# Editing a minibinder against a DUF302 domain

A phenylalanine on a helix, with a glutamate about one turn to either side, is the landmark of this site on a DUF302 domain-containing protein from Azonexaceae. Alongside that helix runs a β-strand with an edge available for pairing.

Target sequence: MVEAGDFRSTHEALVEAVEAEGLIVGAVIPFGRMLDRTAGALEAEMNPLVEAEIVQFCSAGLAWQMVVEDPGQIAFCPLSVAIYVTAAEPGRVTMVYRSTGGATPARIKAEALLFRLVERAAELARLRW

Starting 63-residue minibinder: NKEIELAIMFPDLPDSEEAYKEAKRIAELLLKIAGGPYKFKIVRKKNPETGLITIVIYFERLN

In silico complex, binder last:
């Protein structure tokens, strides 16, 4: 079972990874708490996420390259990584992101950045668990 | 046991060989830049109402 401290250290590791790339975390969305707060009003089923946060950040260089390539690529900004634990698998923390694909140089760079961030965050978190 | 899972999501794809090949290309690219030893698994999740799939690449650290 993943402890609340293990989740928190994984979140902190992700933030550290983002900062080590010279980027700034723009937002942390407490997604699990949002689901809990809205369940009654929406008559929703039980929230399957024990812990869930979304970390958003920007790279000015990537943002410029994205929109110069194609203005519609603003839709990939800001980049984000979700971290969560499910009730069904309480021993696992998952970091997931949506692929930016390989269609353009900026999208490939964004993909590589996202992977480096989650890889580094996992490395740091394992040392602290 | 506790573990950390890395996952990459490709939403709303046609259920096709091209979709799998693209995900595999991305996974192999990422293996080349990975800082440690990984293997990957590609999982298809199909929406039975639409016939569209979500592909998820899971990376597992070796050791």
């Amino acid at each position: 079972m993943v402890e609340a401290g293990d989740f928190r250290s994984t979140h902190e590791a992700l933030v550290e990874a983002v900062e080590a790339e010279g980027l700034i975390v723009g937002a942390v969305i407490p997604f699990g708490r949002m689901l809990d707060r809205t369940a009654g009003a929406l008559e929703a089923e039980m929230n399957p996420l024990v812990e869930a946060e979304i970390v958003q950040f920007c790279s000015a260089g990537l943002a410029w390259q994205m929109v110069v390539e194609d203005p519609g690529q603003i839709a990939f900004c800001p980049l984000s990584v979700a971290i969560y634990v499910t009730a069904a698998e309480p021993g696992r923390v998952t970091m997931v992101y949506r692929s930016t694909g390989g269609a353009t140089p900026a999208r490939i760079k964004a993909e590589a950045l996202l992977f480096r961030l989650v890889e580094r965050a996992a490395e740091l978190a394992r040392l602290r668990w | 046991n506790k573990e950390i899972e890395l996952a990459i999501m490709f939403p709303d794809l046609p259920d096709s060989e091209e979709a799998y090949k693209e995900a595999k290309r991305i996974a192999e690219l990422l293996l080349k830049i990975a800082g440690g030893p990984y293997k990957f698994k590609i999982v298809r999740k199909k929406n039975p109402e639409t016939g569209l799939i979500t592909i998820v690449i899971y990376f597992e650290r070796l050791n």

All structures and binding effects here come from computer modelling, and none has been measured.

In the starting model, the binder's first strand pairs with the target backbone from Gly91 to Ser99. The binder's helix lies against target Glu111, Ala112 and Phe115, and the following loop hydrogen-bonds to target Glu119. Each mutant is built on, and compared with, the best design so far, called the current lead.

## I4F and L6F

This mutant is predicted to bind worse. Binder Phe4 gives up the isoleucine's contact with target Ala122 and touches Val93, while Phe6 adds target Phe115, Glu119 and Ala122. Binder Lys2 loses target Met1 and Val2. The rings may be too bulky together for the space between the target's strand and helix.

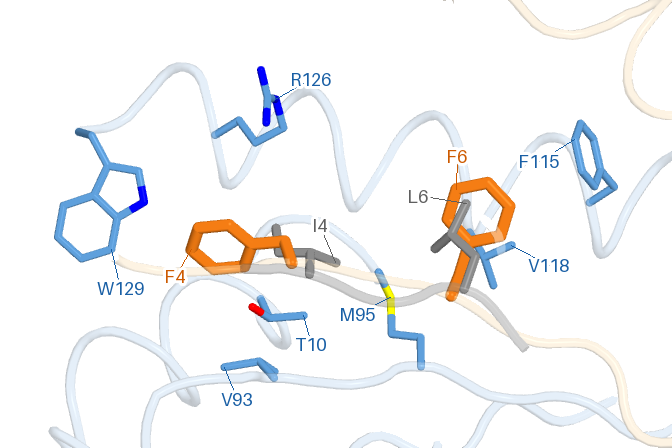
I4F and L6F near target Val93, Met95, Phe115 and Trp129, with old side chains gray, new ones orange and target residues blue. These views use one predicted model apiece and draw its polar contacts as dashes; a bond that most other predictions lack is treated as absent in the text.

## E3D, L6D and F10G

The modelled interface deteriorates sharply, and no reliable pose emerges. Binder Leu6 normally rests on target Met95 and Val118, where an aspartate's charge would be costly to bury. Shortening Glu3 and placing a flexible glycine in the pairing strand could also contribute.

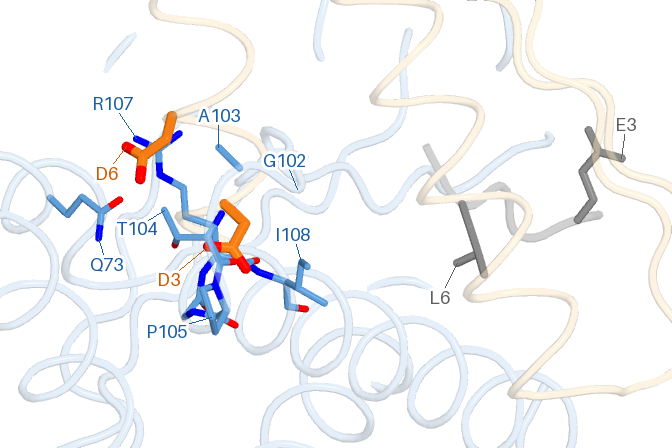
E3D and L6D, with the mutant overlaid on the earlier pose, near target Gln73 and Gly102 through Ile108.

## L30G and Y38H

Predicted affinity is lower. Binder Leu30 covers target Glu111 and Phe115, whereas glycine only grazes the ring and tends to destabilize helices. Binder His38 and Arg61 gain polar contacts with target Glu119, but the backbone hydrogen bonds from binder Gly35 and Gly36 to that glutamate disappear.

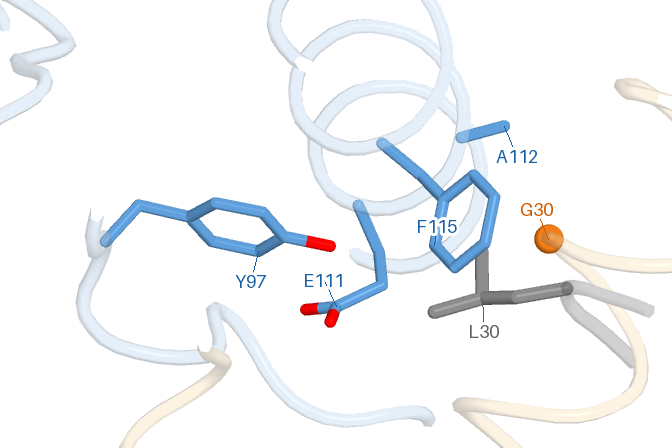
L30G beside target Tyr97, Glu111, Ala112 and Phe115.

## A7L and A34K

The pair is predicted to be deleterious. Binder Leu7 keeps the strand pairing and adds target Thr94, and Lys34 forms a salt bridge with target Glu119. However, the loop's backbone bonds to Glu119 go, as does binder Ile33's contact with target Ala112. The longer side chain at 34 may displace the loop.

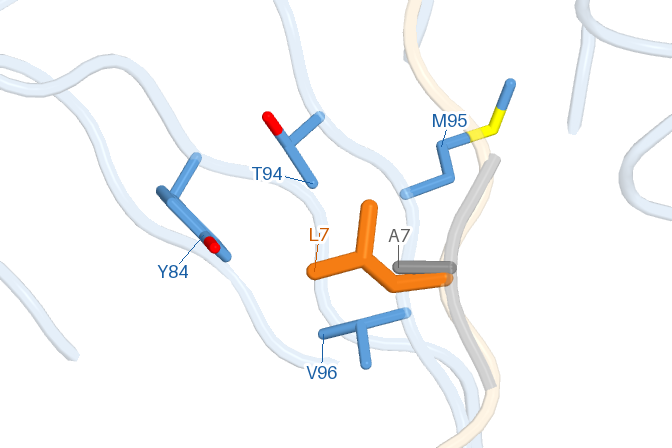
A7L beside target Tyr84, Thr94, Met95 and Val96.

## E3I, I4V and Y38F

This mutant is predicted to bind much worse. Binder Ile3 keeps its backbone bonds but cannot form the salt bridge to target Arg92. The shorter Val4 loses target Ala125 and Arg126, while Phe38 still touches Glu119. Binder Lys2 and Leu6 also shed contacts, suggesting that this end of the strand loosens.

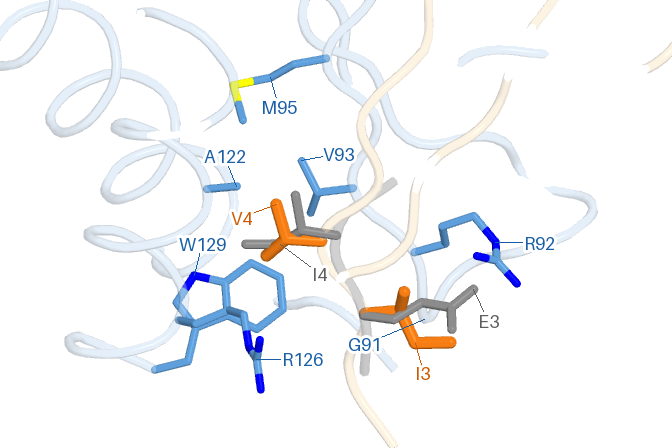
I4V and E3I near target Arg92, Val93, Ala122, Arg126 and Trp129.

## K2L, A7M and I26T

The modelled interface deteriorates. Binder Leu2 loses the lysine's salt bridge to target Asp6 and its packing on Met1, Val2 and Trp129. Nearby, binder Glu3 stops pairing with target Gly91, so the strand's end may be fraying. Met7 adds target Thr94, while Thr26 loses target Gly101.

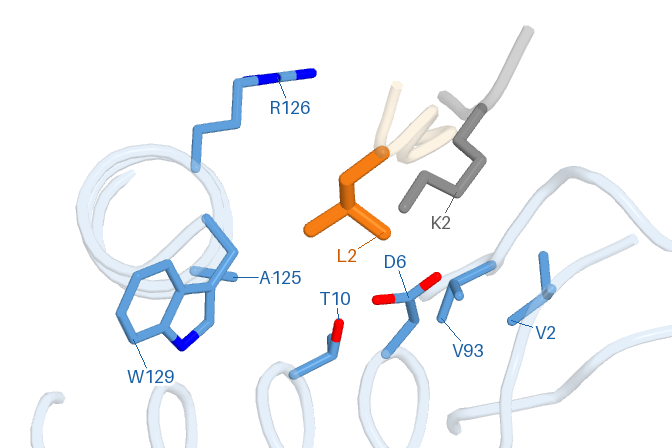
K2L near target Val2, Asp6, Ala125 and Trp129.

## I8F and A34N

Predicted affinity is far lower, and the complex cannot be placed with confidence. In the current lead, binder Ile8 sits against target Tyr97 and Ser99, and Ala34 against Phe115. A ring could crowd the first spot and a polar amide could suit the second poorly, but neither explanation can be checked without a pose.

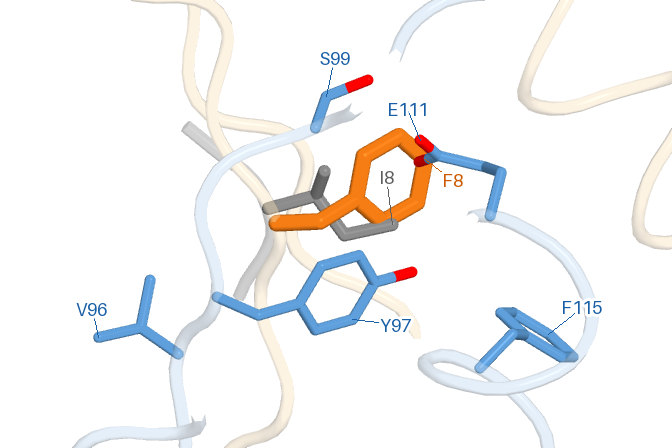
I8F near target Tyr97, Ser99, Glu111 and Phe115.

## I26Y, I33V and F59L

These edits are predicted to be deleterious. Binder Tyr26 hydrogen-bonds to target Glu111 but loses Gly101, and binder Leu30 loses Glu111. Val33 no longer reaches target Ala112, while Leu59 still touches Phe115. The new hydrogen bond apparently fails to repay thinner packing along the helix.

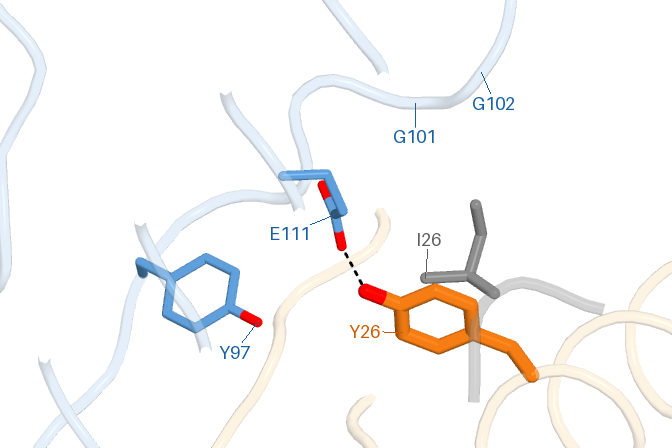
I26Y near target Tyr97, Gly101, Gly102 and Glu111.

## M9L, L29F and G35K

This mutant is predicted to bind better and becomes the current lead. Binder Leu29 only brushes target Ile108, whereas Phe29 packs against both Ile108 and Ala112. Leu9 and Lys35 preserve the existing backbone bonds, and binder Leu6 picks up target Phe115, although Leu30 loses Glu111. Extra nonpolar coverage from Phe29 is a plausible cause, but that edit is not tested alone.

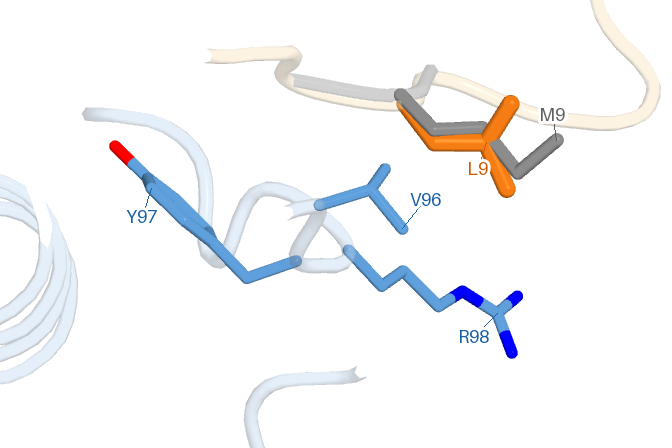
M9L beside target Val96, Tyr97 and Arg98.

## E3K and L30I

The pair is predicted to be about neutral, so the current lead stays. Binder Lys3 replaces the salt bridge to target Arg92 with neighbouring positive charges, yet keeps its backbone bonds. Ile30 still covers target Phe115, and binder Tyr38 gains contact with Phe115 and a hydrogen bond to Glu119. Either the salt bridge matters little or these gains offset its loss.

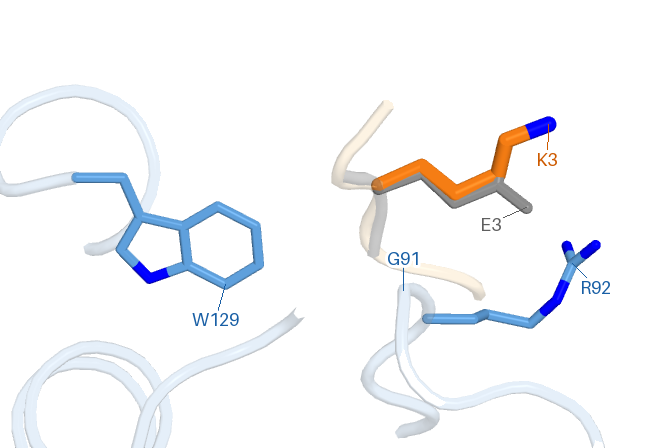
E3K near target Gly91, Arg92 and Trp129.

## S16T and I55L

The modelled interface improves, and both edits are carried forward. Neither binder position touches the target steadily, before or after. Elsewhere, binder Ile4 gains packing on target Ala125, and Lys35 on Glu119. A subtle adjustment of the binder's fold is possible, but the contacts offer no direct explanation.

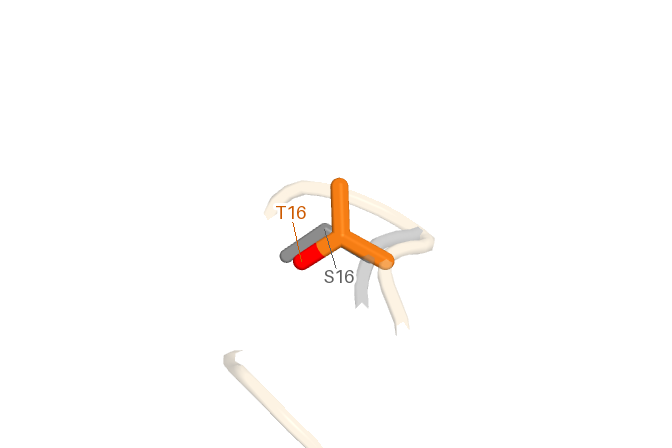
S16T, with no target residue close enough to be drawn.

## K2I and I8V

Predicted affinity is lower. Binder Ile2 retains target Trp129 but loses Met1, Val2 and the salt bridge to Asp6, and binder Ile4 loses target Ala125. Val8 keeps the isoleucine's partners, target Tyr97 and Ser99. As with K2L, removing the lysine looks like a cost.

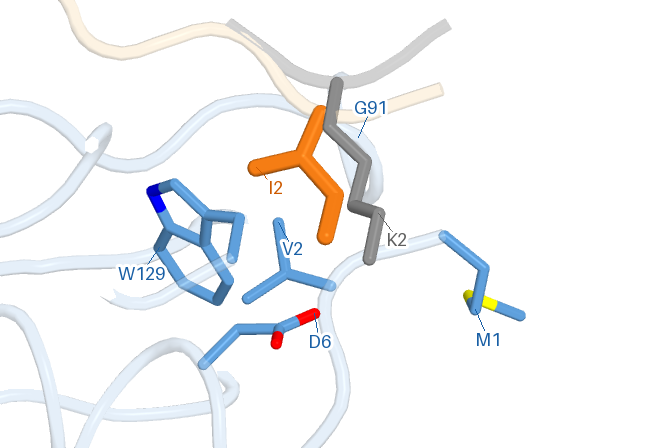
K2I near target Met1, Val2, Asp6 and Trp129.

## L9Y and A34I

This mutant is predicted to bind worse. Binder Tyr9 adds packing on target Val96 with the strand pairing intact. Ile34 reaches target Glu119, but binder Lys35 and Gly36 lose their backbone bonds to it. The same loss accompanies A34K, suggesting that position 34 must stay small for the loop to reach the carboxylate.

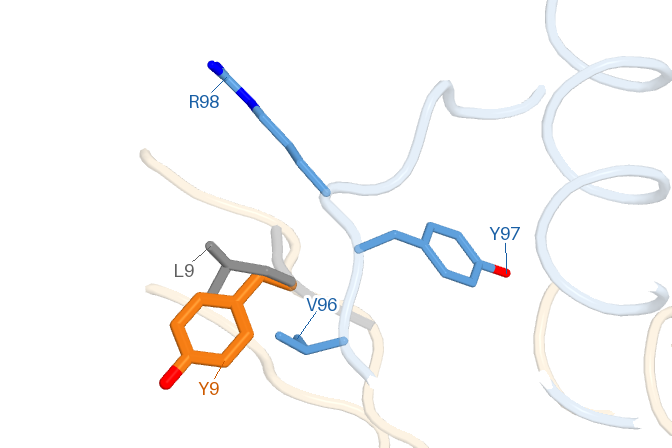
L9Y beside target Val96, Tyr97 and Arg98.

## L6P, A7K and I8T

The trio is predicted to be strongly deleterious. Binder Pro6 hardly reaches target Met95 and Val118, and Glu5 loses its contacts with target Thr94. Lys7 and Thr8 add hydrogen bonds to target Tyr84 and Tyr97, respectively. Proline is the likeliest culprit, since it fits β-strands poorly and removes the leucine's nonpolar packing.

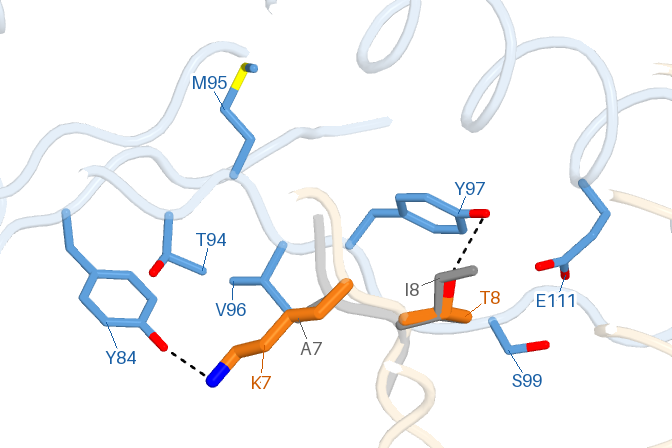
A7K and I8T near target Tyr84, Thr94, Val96 and Tyr97.

## F10L, K21Q and V56I

Predicted affinity is higher, making this the current lead. Binder Leu10 rests on target Ser99 just as the phenylalanine does, and positions 21 and 56 have no steady target contact. The only contact change is that binder Ile26 loses target Gly101, which leaves the improvement unexplained.

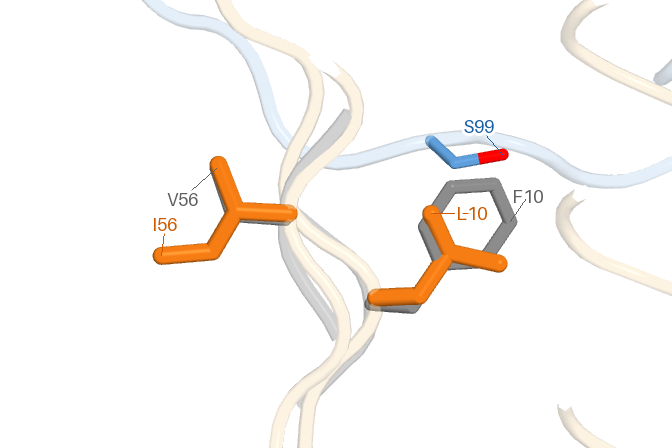
F10L and V56I, with target Ser99.

## I8V, D12N and K39E

Predicted binding is essentially unchanged, and the edits are not kept. Binder Val8 still packs on target Tyr97 and Ser99, while positions 12 and 39 make no lasting contact. Valine therefore seems tolerated at 8, which points further toward K2I as the problem in the earlier pair.

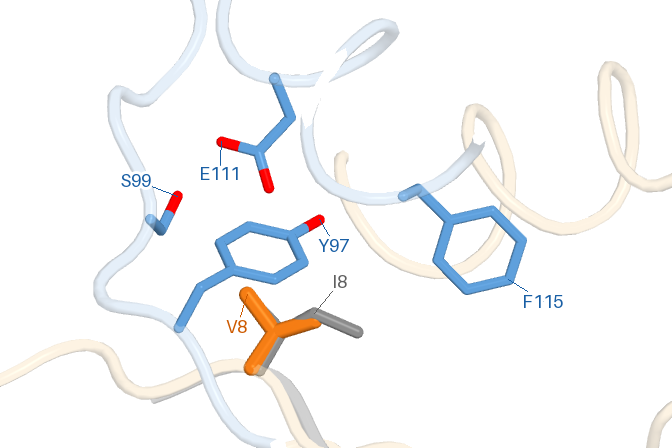
I8V near target Tyr97, Ser99, Glu111 and Phe115.

## I4M, E22R and L30E

The modelled interface deteriorates. Binder Met4 shifts toward target Thr10, Val93 and Met95, losing Ala125 and Arg126, while Arg22 makes no steady contact. Glu30 hydrogen-bonds to target Tyr97 but puts a negative charge beside Glu111, and binder Phe29 loses target Ile108. Both charge repulsion and altered packing may contribute.

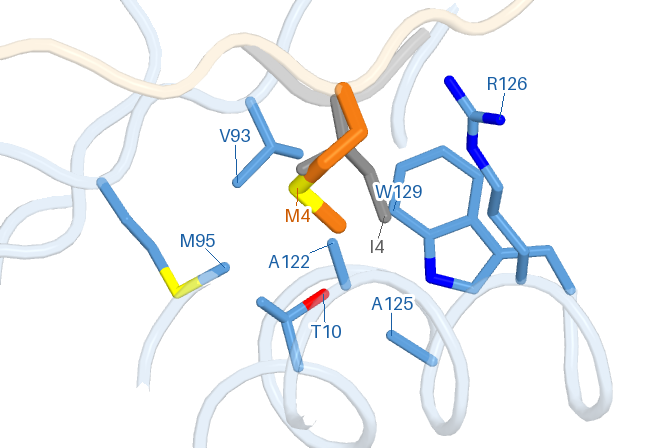
I4M near target Thr10, Val93, Met95, Ala122 and Trp129.

## The final design

The best design overall carries M9L, F10L, S16T, K21Q, L29F, G35K, I55L and V56I. It is predicted to bind far better than the starting design, with a confidently modelled interface.

Final sequence: NKEIELAILLPDLPDTEEAYQEAKRIAEFLLKIAKGPYKFKIVRKKNPETGLITLIIYFERLN

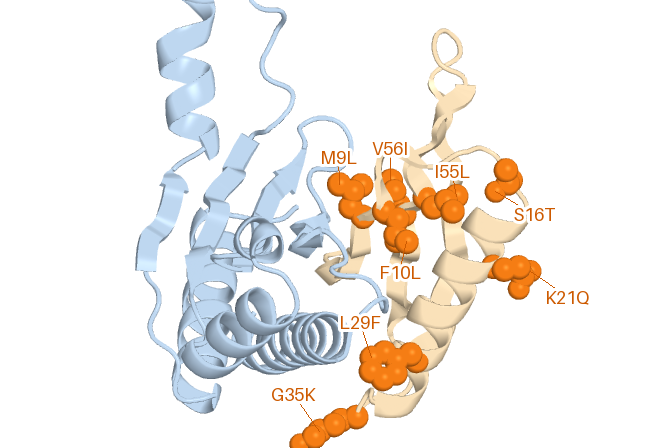
The whole final complex, with the target pale blue, the binder pale orange and side chains that differ from the start as orange spheres.

## What this target wants

The predictions favor an uninterrupted binder strand paired with target Gly91 through Ser99, though combined edits make each position's role an inference. Along that strand, they favor lysine at binder position 2 for target Asp6, isoleucine at 4 against Ala122, Ala125, Arg126 and Trp129, and leucine at 6 against Met95, Phe115 and Val118. Isoleucine or valine suits position 8, and the charge at 3 appears negotiable.

On the binder's helix, they favor nonpolar coverage of target Ile108, Ala112 and Phe115, with phenylalanine at 29, leucine or isoleucine at 30 and isoleucine at 33. A small alanine at 34 appears to let the backbone of 35 and 36 hydrogen-bond to target Glu119.

The predictions argue against proline or aspartate at 6, paired rings at 4 and 6, glycine or glutamate at 30, and larger residues at 34. New side-chain hydrogen bonds and salt bridges repeatedly fail to raise predicted affinity when existing packing or backbone bonds are lost with them.